# Antibody substitutions against a Natrinema DUF7344 protein

The target is a DUF7344 domain-containing protein from Natrinema, possibly just one domain of it. The site combines an acidic loop, the helices flanking it, and a strand leading into a glycine-rich loop.

Target sequence: MTDSTAKQRASIPSDSVLSAVASEHRRAVLRSLDRSDENAIAVSALTELVAKALRNGAVPDDERRRIRTALHHIHLPKLEDFGLLSYDIETGQVRAATGGLDADLRALIMPHDIRE

Starting antibody Fv: VH: QVQLKQSDAELVKPGASVKISCKASGYTRLSNHMHWVKQKPEQGLDWIGYINIETGVTKYNEKFKDKVTLTADKSSSTASMHLNSLTSEDSAVYFCKRTDDGTWYWGQGTTLTVSS VL: DILMTQSHKFMSTSVGDRVSITCKASQDVVIPVAWYQQKPGRSPKVLIYSASNRQTGVPDRFTGSGSGTDFTLTISNVQSEDLTDYFCQQYYYYPKTFGVGTKLELK

Backbone model:
């Protein structure tokens, strides 16, 4: 079954993908990269975009700093390990993976928690 | 030297279809998304959509969804925009654009004139 | 669709002056905003992206500022070659949308 074989995702484990996008931080990162016209986004700009996604209204400086720290130490490395982006620590630039997000992954990162 | 080269100006009759192409050459670190923009002097600029050159995945502005079809040929690094059922409202300059690490590249524009 | 409003279609200035062109978004677009310069018969050229980042090769006299809904392109020490069209674009929401432009002309 061609669709079943290709859709089995034998080359793409579903548990690994679900783990990568389980965090609201990581979903917001992927959405920001997907929406952007920029080839790479500075981690400082990405912090603002993620903060906006996580909180309506003004974001306190200490929360912004916590988000940046979590992106640097936790979320960006995890997304890079799954091949969804590259993070150049020297320049602070974050690039979406070549090929971008497929439709299934894009659906998984949509912000449903606000609607529900 | 990075360059986006678009196909030549077109003069076509109402009801016809046209294909406008955009080929990337030079720098190889360009983003995978080729964006298309329509410009009319009195109506400004409209974002048409993008295509991911690597995967063929598209995103359309709903305004153009029934007018435009975007395609790409990865092997030649060429994106194409197909416009159908042409009317005088389609007369405009059409641009392709891509980005690379803080540099935004625009094609030279393709002038489409729909004239009876 | 996010409306990007440039309040002035035309602005008059003199060489050496400082001018500020404004752009207001109908909703909070955070920082994904670009400023373009376009000369007659030419393709748009990005000056500023991500609200305040200058593209490589763009002179220091061009600065971008703002976030959320209010964005400004400032041109200090205006040169004769700067007397052309400028427009903003938001790329935070789909569809991406542009301001209609501001033509900077000689006083």
């Amino acid at each position: 079954m061609t669709d079943s074989t290709a859709k089995q995702r034998a080359s793409i484990p579903s548990d690994s993908v679900l783990s990568a996008v389980a965090s609201e931080h990581r979903r917001a990162v992927l959405r920001s990269l997907d929406r952007s016209d920029e080839n790479a986004i500075a981690v400082s700009a990405l912090t603002e975009l993620v903060a906006k996604a996580l909180r309506n209204g003004a974001v306190p400086d200490d929360e912004r700093r916590r988000i940046r720290t979590a992106l640097h130490h936790i979320h960006l490395p995890k997304l890079e390990d799954f091949g969804l982006l590259s993070y150049d620590i020297e320049t602070g630039q974050v690039r979406a993976a070549t090929g971008g997000l497929d439709a299934d992954l894009r659906a998984l990162i949509m912000p449903h928690d606000i609607r529900e | 030297q990075v360059q986006l080269k678009q196909s030549d100006a077109e003069l076509v009759k109402p009801g016809a279809s046209v294909k406008i192409s955009c080929k990337a050459s030079g720098y190889t670190r360009l983003s995978n998304h080729m964006h298309w923009v329509k410009q009319k002097p009195e109506q400004g600029l409209d974002w048409i959509g993008y295509i991911n050159i690597e995967t063929g995945v598209t995103k359309y502005n709903e305004k153009f969804k029934d007018k435009v079809t975007l395609t790409a040929d990865k092997s030649s690094s060429t994106a194409s925009m197909h416009l159908n059922s042409l009317t005088s409202e389609d007369s405009a300059v059409y641009f392709c654009k891509r980005t690379d690490d803080g540099t935004w590249y625009w094609g030279q524009g393709t002038t489409l004139t729909v004239s009876s | 669709d996010i409306l990007m409003t440039q309040s002035h279609k035309f602005m008059s200035t003199s060489v050496g002056d400082r001018v500020s062109i404004t752009c207001k978004a109908s909703q909070d677009v955070v920082i994904p905003v670009a400023w373009y310069q376009q000369k007659p018969g030419r393709s748009p050229k990005v000056l500023i992206y991500s609200a305040s980042n200058r593209q490589t090769g763009v002179p220091d006299r061009f600065t971008g500022s703002g976030s959320g809904t209010d964005f400004t392109l400032t041109i200090s020490n205006v040169q004769s070659e700067d007397l052309t069209d400028y427009f903003c674009q938001q790329y935070y929401y789909y569809p991406k949308t542009f301001g209609v432009g501001t033509k900077l002309e000689l006083k």

All structures here are modeled, and every effect on binding is a prediction rather than a measurement. Residues are numbered sequentially along VH, VL and the target. Each trial modifies the incumbent, the best design so far, and is compared with it.

## The acidic loop and the K52 helix

VH N52 grazes target G99, while VL K96 forms a salt bridge with target D37 and a hydrogen bond to the R35 backbone. If VH N52Y and VL K96Y were made, would binding suffer?

Yes, predicted binding suffers greatly, and the model finds no reliable placement for the antibody. Losing the charge opposite D37 is a plausible cause, but so is crowding near G99. The starting design stays.

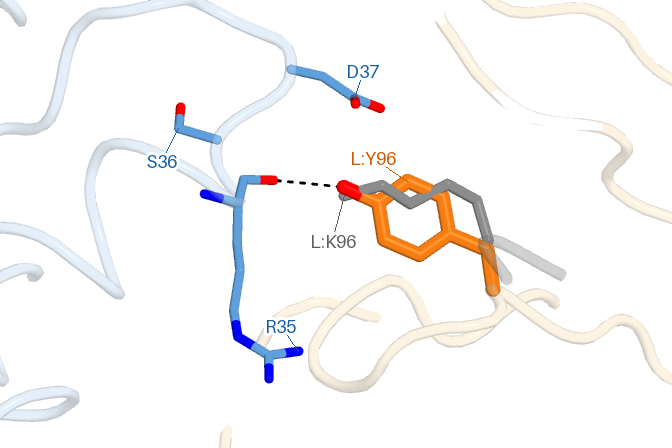
VL K96Y beside target R35, S36 and D37, with the old side chain gray, the new one orange and the target blue. Each close-up shows one of several predicted models, with close polar atoms joined by dashes; only those that persist from model to model count as bonds in the text.

VH D101 hydrogen-bonds to target N39 and forms a salt bridge with R95, and VL Y92 rests against target L49. Should VH D101T with VL Y92H be considered a gain-of-binding variant?

No, predicted binding is about neutral, and the pair is dropped. VH T101 hydrogen-bonds to target R95, holds N39 through its backbone and touches A40, which may offset the lost salt bridge. VL H92 only brushes target R35 and L49.

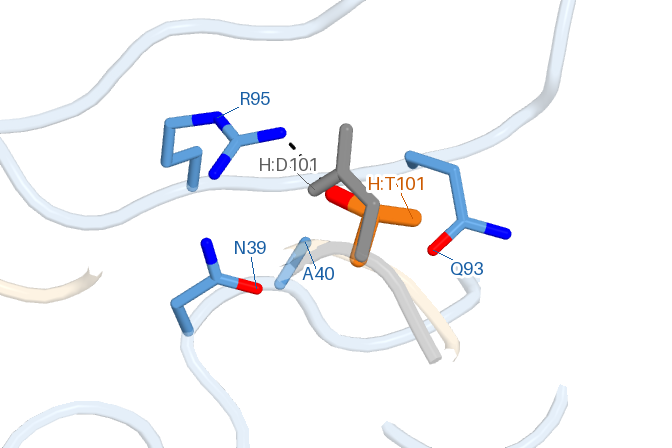
VH D101T with target N39, A40, Q93 and R95.

VL D28 lies against target K52 in a salt bridge, and VL I31 contacts target A45. With VL D28S and I31T, would you call the result a stronger or weaker binder?

Much weaker by prediction, with no trustworthy pose, so neither is kept. Serine gives up the charge and threonine shrinks the nonpolar surface. Either could loosen the hold on this helix.

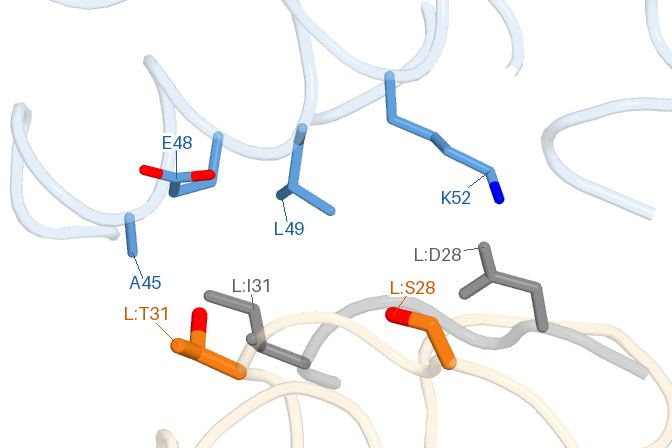
VL D28S and I31T with target A45, E48, L49 and K52.

VL V30 nestles among target E48, L49 and K52. If VL V30W were made, would binding suffer?

Yes, it is predicted to suffer badly, and valine stays. The complex can no longer be modeled with confidence. Tryptophan is probably too large for a spot where a small branched side chain already meets the helix.

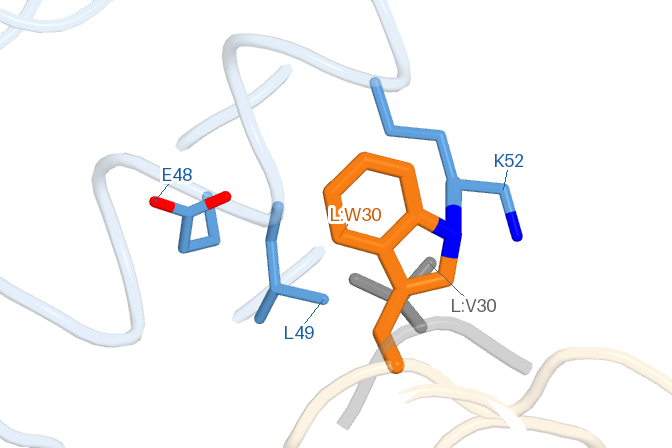
VL V30W with target E48, L49 and K52.

## Around D34, D37 and R106

VL Y94 leans on target R35 and hydrogen-bonds to the D34 backbone. Should VL Y94F be considered a gain-of-binding variant?

Yes, it gains predicted binding and becomes the incumbent. The ring keeps its contact with R35 but loses the hydrogen bond. Others appear, from VH Y50 to target D34, VH N32 to the target A97 backbone, and the VH T58 backbone to target R106. The benefit may therefore come from a resettling of this particular interface.

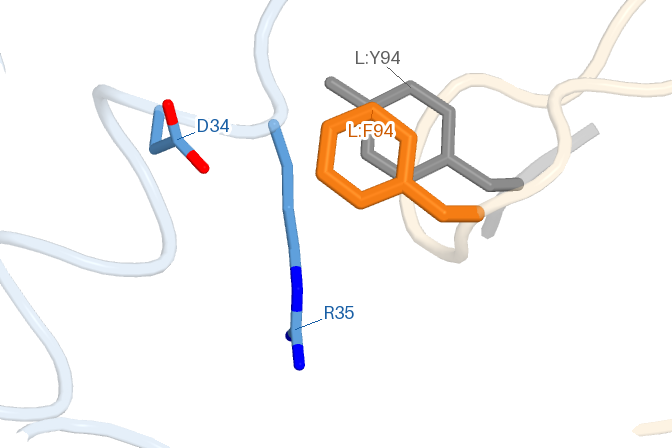
VL Y94F with target D34 and R35.

VH T99 hydrogen-bonds to the backbone of target D37. Would VH T99V make a stronger or weaker binder?

Neither: predicted binding is comparable, and threonine stays. Valine has nearly the same shape and sits against D37, so close contact may make up for the missing hydroxyl.

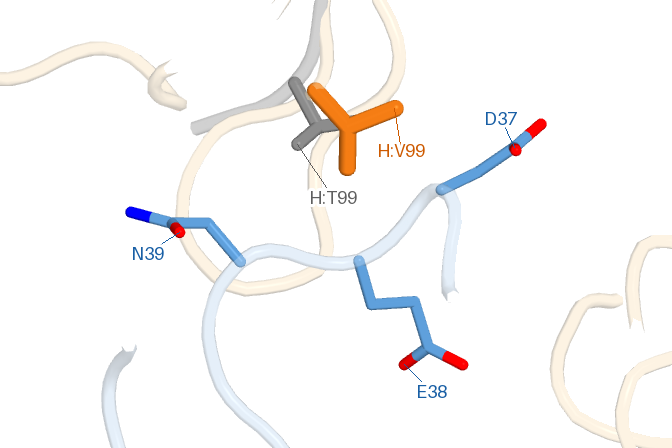
VH T99V with target D37, E38 and N39.

VH Y50 hydrogen-bonds to target D34, and VH K59 lies near the like charge of target R106. If VH Y50H and K59E were made, would binding suffer?

No, predicted binding actually improves, and both substitutions enter the incumbent. VH E59 forms a salt bridge with R106, while VH H50 scarcely reaches D34. VH N32 and V57 also settle against target G99 and A103, respectively. Turning repulsion into attraction is the likeliest explanation, though neither substitution is tested alone.

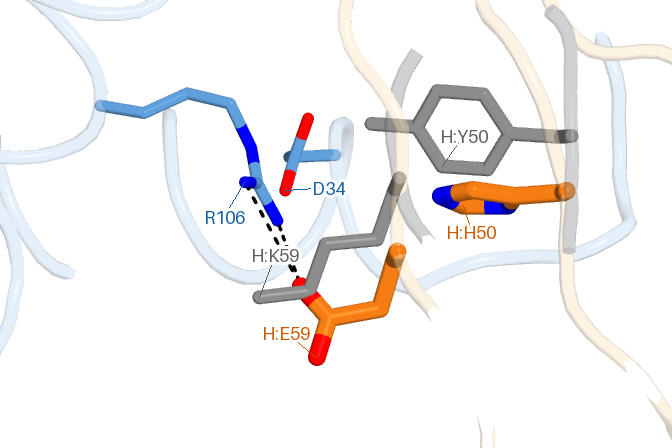
VH K59E and Y50H with target D34 and R106.

## Around R95, E38 and N39

VH R29 sits close to target R95, another positive charge. Should VH R29F be considered a gain-of-binding variant?

No, it loses predicted binding and is discarded. Phenylalanine finds no lasting partner, and VH S31, E54 and T55 lose contacts with target N39, T98 and G99, respectively. Arginine may help position the nearby loops enough to outweigh the repulsion.

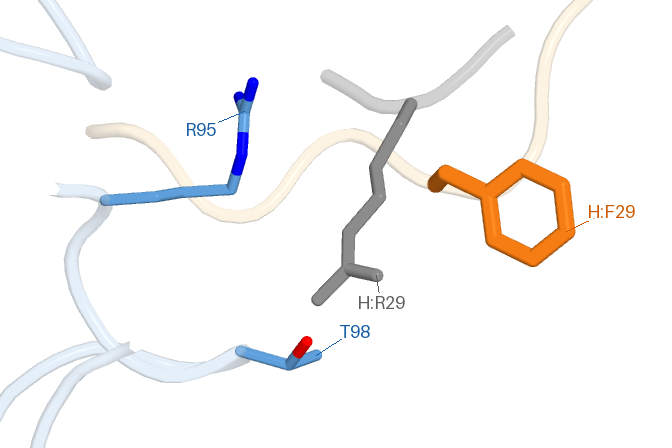
VH R29F with target R95 and T98.

The framework residue VL Y49 lies against target E38. Would VL Y49D make a stronger or weaker binder?

Far weaker, the model predicts, so tyrosine stays. Aspartate removes the ring and puts a negative charge beside E38, and both effects probably hurt. Contacts also shift in VH, where S31 lets go of target N39.

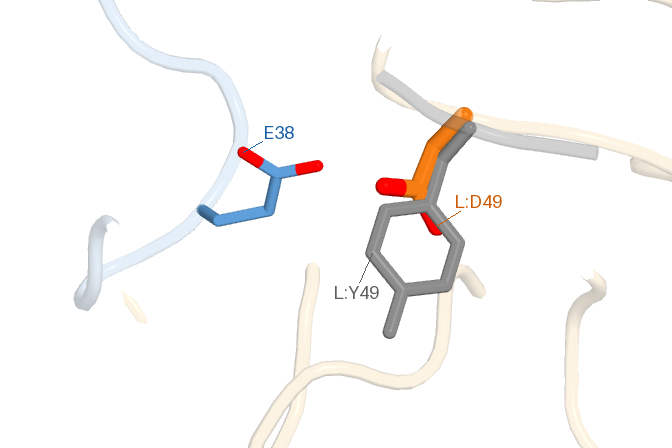
VL Y49D with target E38.

VH N32 hydrogen-bonds to the backbone of target A97 and G99 and touches T98 and G99, while VL Q89 is only in glancing contact with target D37. If VH N32G and VL Q89R were made, would binding suffer?

Yes, predicted binding falls sharply, and the pair is rejected. VL R89 gains a salt bridge with D37, but VH G32 gives up the glycine-rich loop and merely skims target N39. That loss may dominate, or arginine may crowd an aspartate that already has lysine partners.

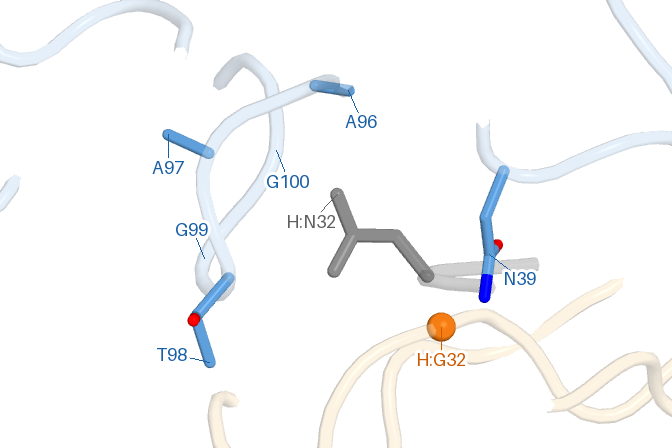
VH N32G with target N39 and the stretch from A96 to G100.

With VH R29 near target R95 and VL Y49 against target E38, should VH R29K plus VL Y49D be considered a gain-of-binding variant?

No, the predicted loss is large, and the incumbent stands. Both new side chains face like charges, VH K29 at R95 and VL D49 at E38. Since VL Y49D causes a large loss alone, this trial says little about the lysine.

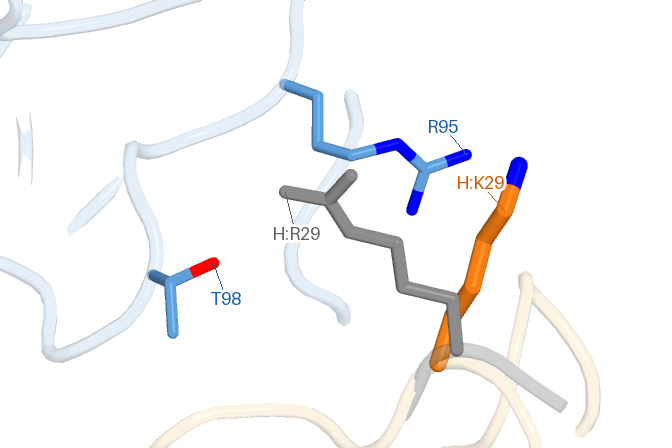
VH R29K with target R95 and T98.

VH L30 makes only marginal contact with target N39, and VH G102 has no consistent target partner. Would VH L30F with G102H make a stronger or weaker binder?

Stronger by prediction, and this becomes the incumbent. The new side chains' own contacts do not explain it, since neither engages the target more than before. However, VH R29 now lies against target R95 and hydrogen-bonds to the A96 backbone, suggesting that one or both act through loop shape.

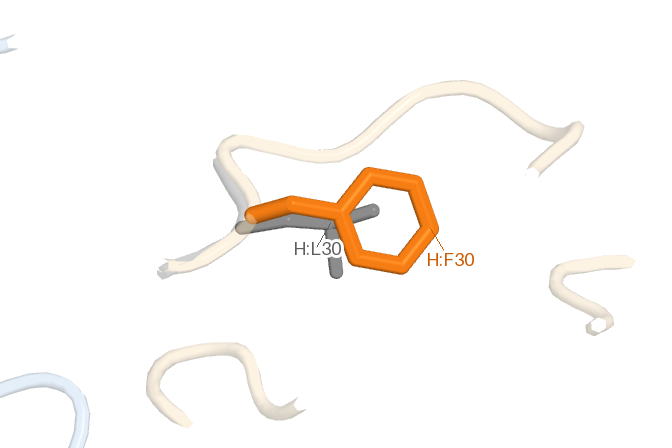
VH L30F, with no target residue near enough to be drawn.

## The target backbone and R35

VH N32 touches target G99 and hydrogen-bonds to the A97 and G99 backbone. If VH N32D were made, would binding suffer?

No, it is predicted to hold steady, and asparagine is retained. Aspartate keeps a hydrogen bond to G99 and rests on T98, though it loses the bond to A97. A polar side chain of this size seems sufficient.

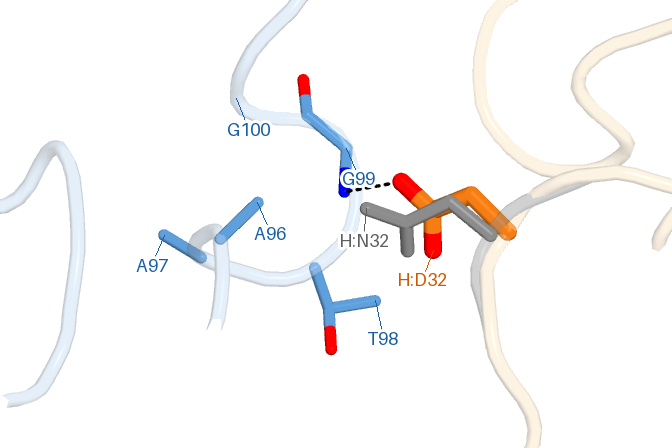
VH N32D with target A96, A97, T98, G99 and G100.

VH T58 brushes target R106, and VH T99 hydrogen-bonds to the target D37 backbone. Should VH T58K with T99S be considered a gain-of-binding variant?

No, the predicted effect is about neutral, and neither is adopted. Serine preserves the hydrogen bond, and lysine stays at the fringe of R106, perhaps too loosely engaged for its charge to matter.

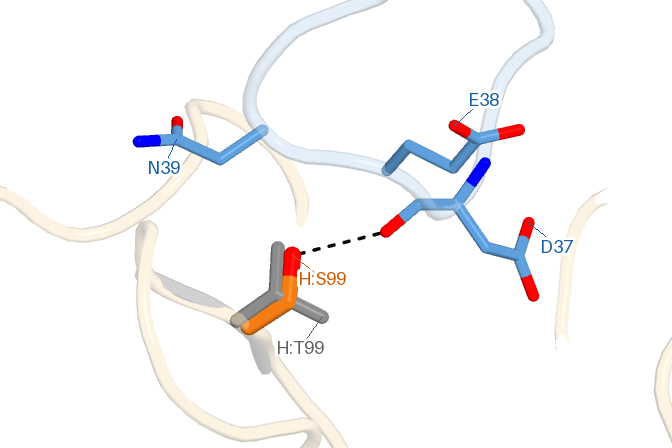
VH T99S with target D37, E38 and N39.

VL F94 rests against target R35. Would the reversion VL F94Y make a stronger or weaker binder?

Neither: predicted binding is comparable, and phenylalanine stays. Tyrosine makes the same contact with R35 without regaining its hydrogen bond to target D34. The earlier advantage of phenylalanine apparently depends on the surrounding residues, which have since changed.

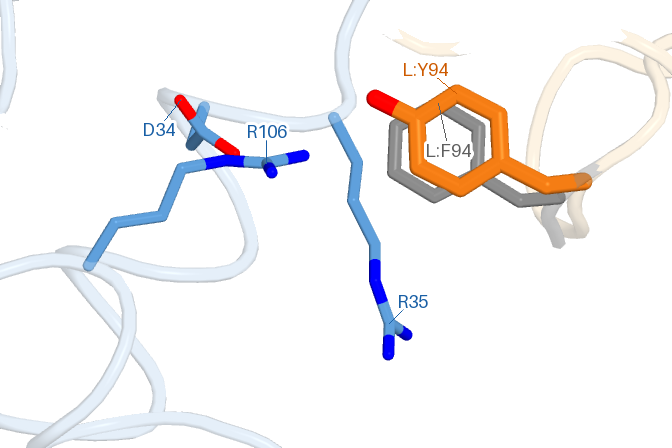
VL F94Y with target D34, R35 and R106.

## The complete interface

The best design overall carries VL Y94F and VH L30F, Y50H, K59E and G102H. It is predicted to bind far better than the starting antibody, with a confidently modeled interface.

Final sequence: VH: QVQLKQSDAELVKPGASVKISCKASGYTRFSNHMHWVKQKPEQGLDWIGHINIETGVTEYNEKFKDKVTLTADKSSSTASMHLNSLTSEDSAVYFCKRTDDHTWYWGQGTTLTVSS VL: DILMTQSHKFMSTSVGDRVSITCKASQDVVIPVAWYQQKPGRSPKVLIYSASNRQTGVPDRFTGSGSGTDFTLTISNVQSEDLTDYFCQQYYYFPKTFGVGTKLELK

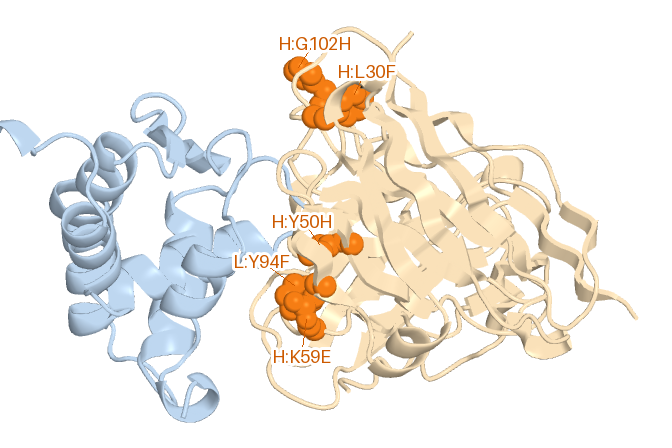
The final complex, with the target pale blue, the antibody pale orange and side chains that differ from the start as orange spheres.

## What this target wants

The predictions favor complementary charges: lysines at VH 97 and VL 96 for target D37, and acids at VH 59 for target R106 and VL 28 for target K52. This evidence comes from modeled contacts and paired substitutions, so individual contributions remain uncertain. The acid at VH 101, facing target R95, appears replaceable by threonine.

They also favor well-fitted side chains, with compact nonpolar residues at VL 30 and 31 against the target helix, tyrosine at VL 49 against target E38, and either phenylalanine or tyrosine at VL 94 against target R35. The glycine-rich loop suits asparagine or aspartate at VH 32, while VH 99 accepts threonine, valine or serine. Arginine at VH 29 is worth keeping despite its like-charged neighbor, and VH F30 and H102 together seem to help indirectly.

The clearest things to avoid, by prediction, are a bulky ring at VL 30, an acid at VL 49 and phenylalanine at VH 29. Removing the charge at VL 28 or 96, or the side chain at VH 32, also looks risky, although each is tested only alongside another substitution.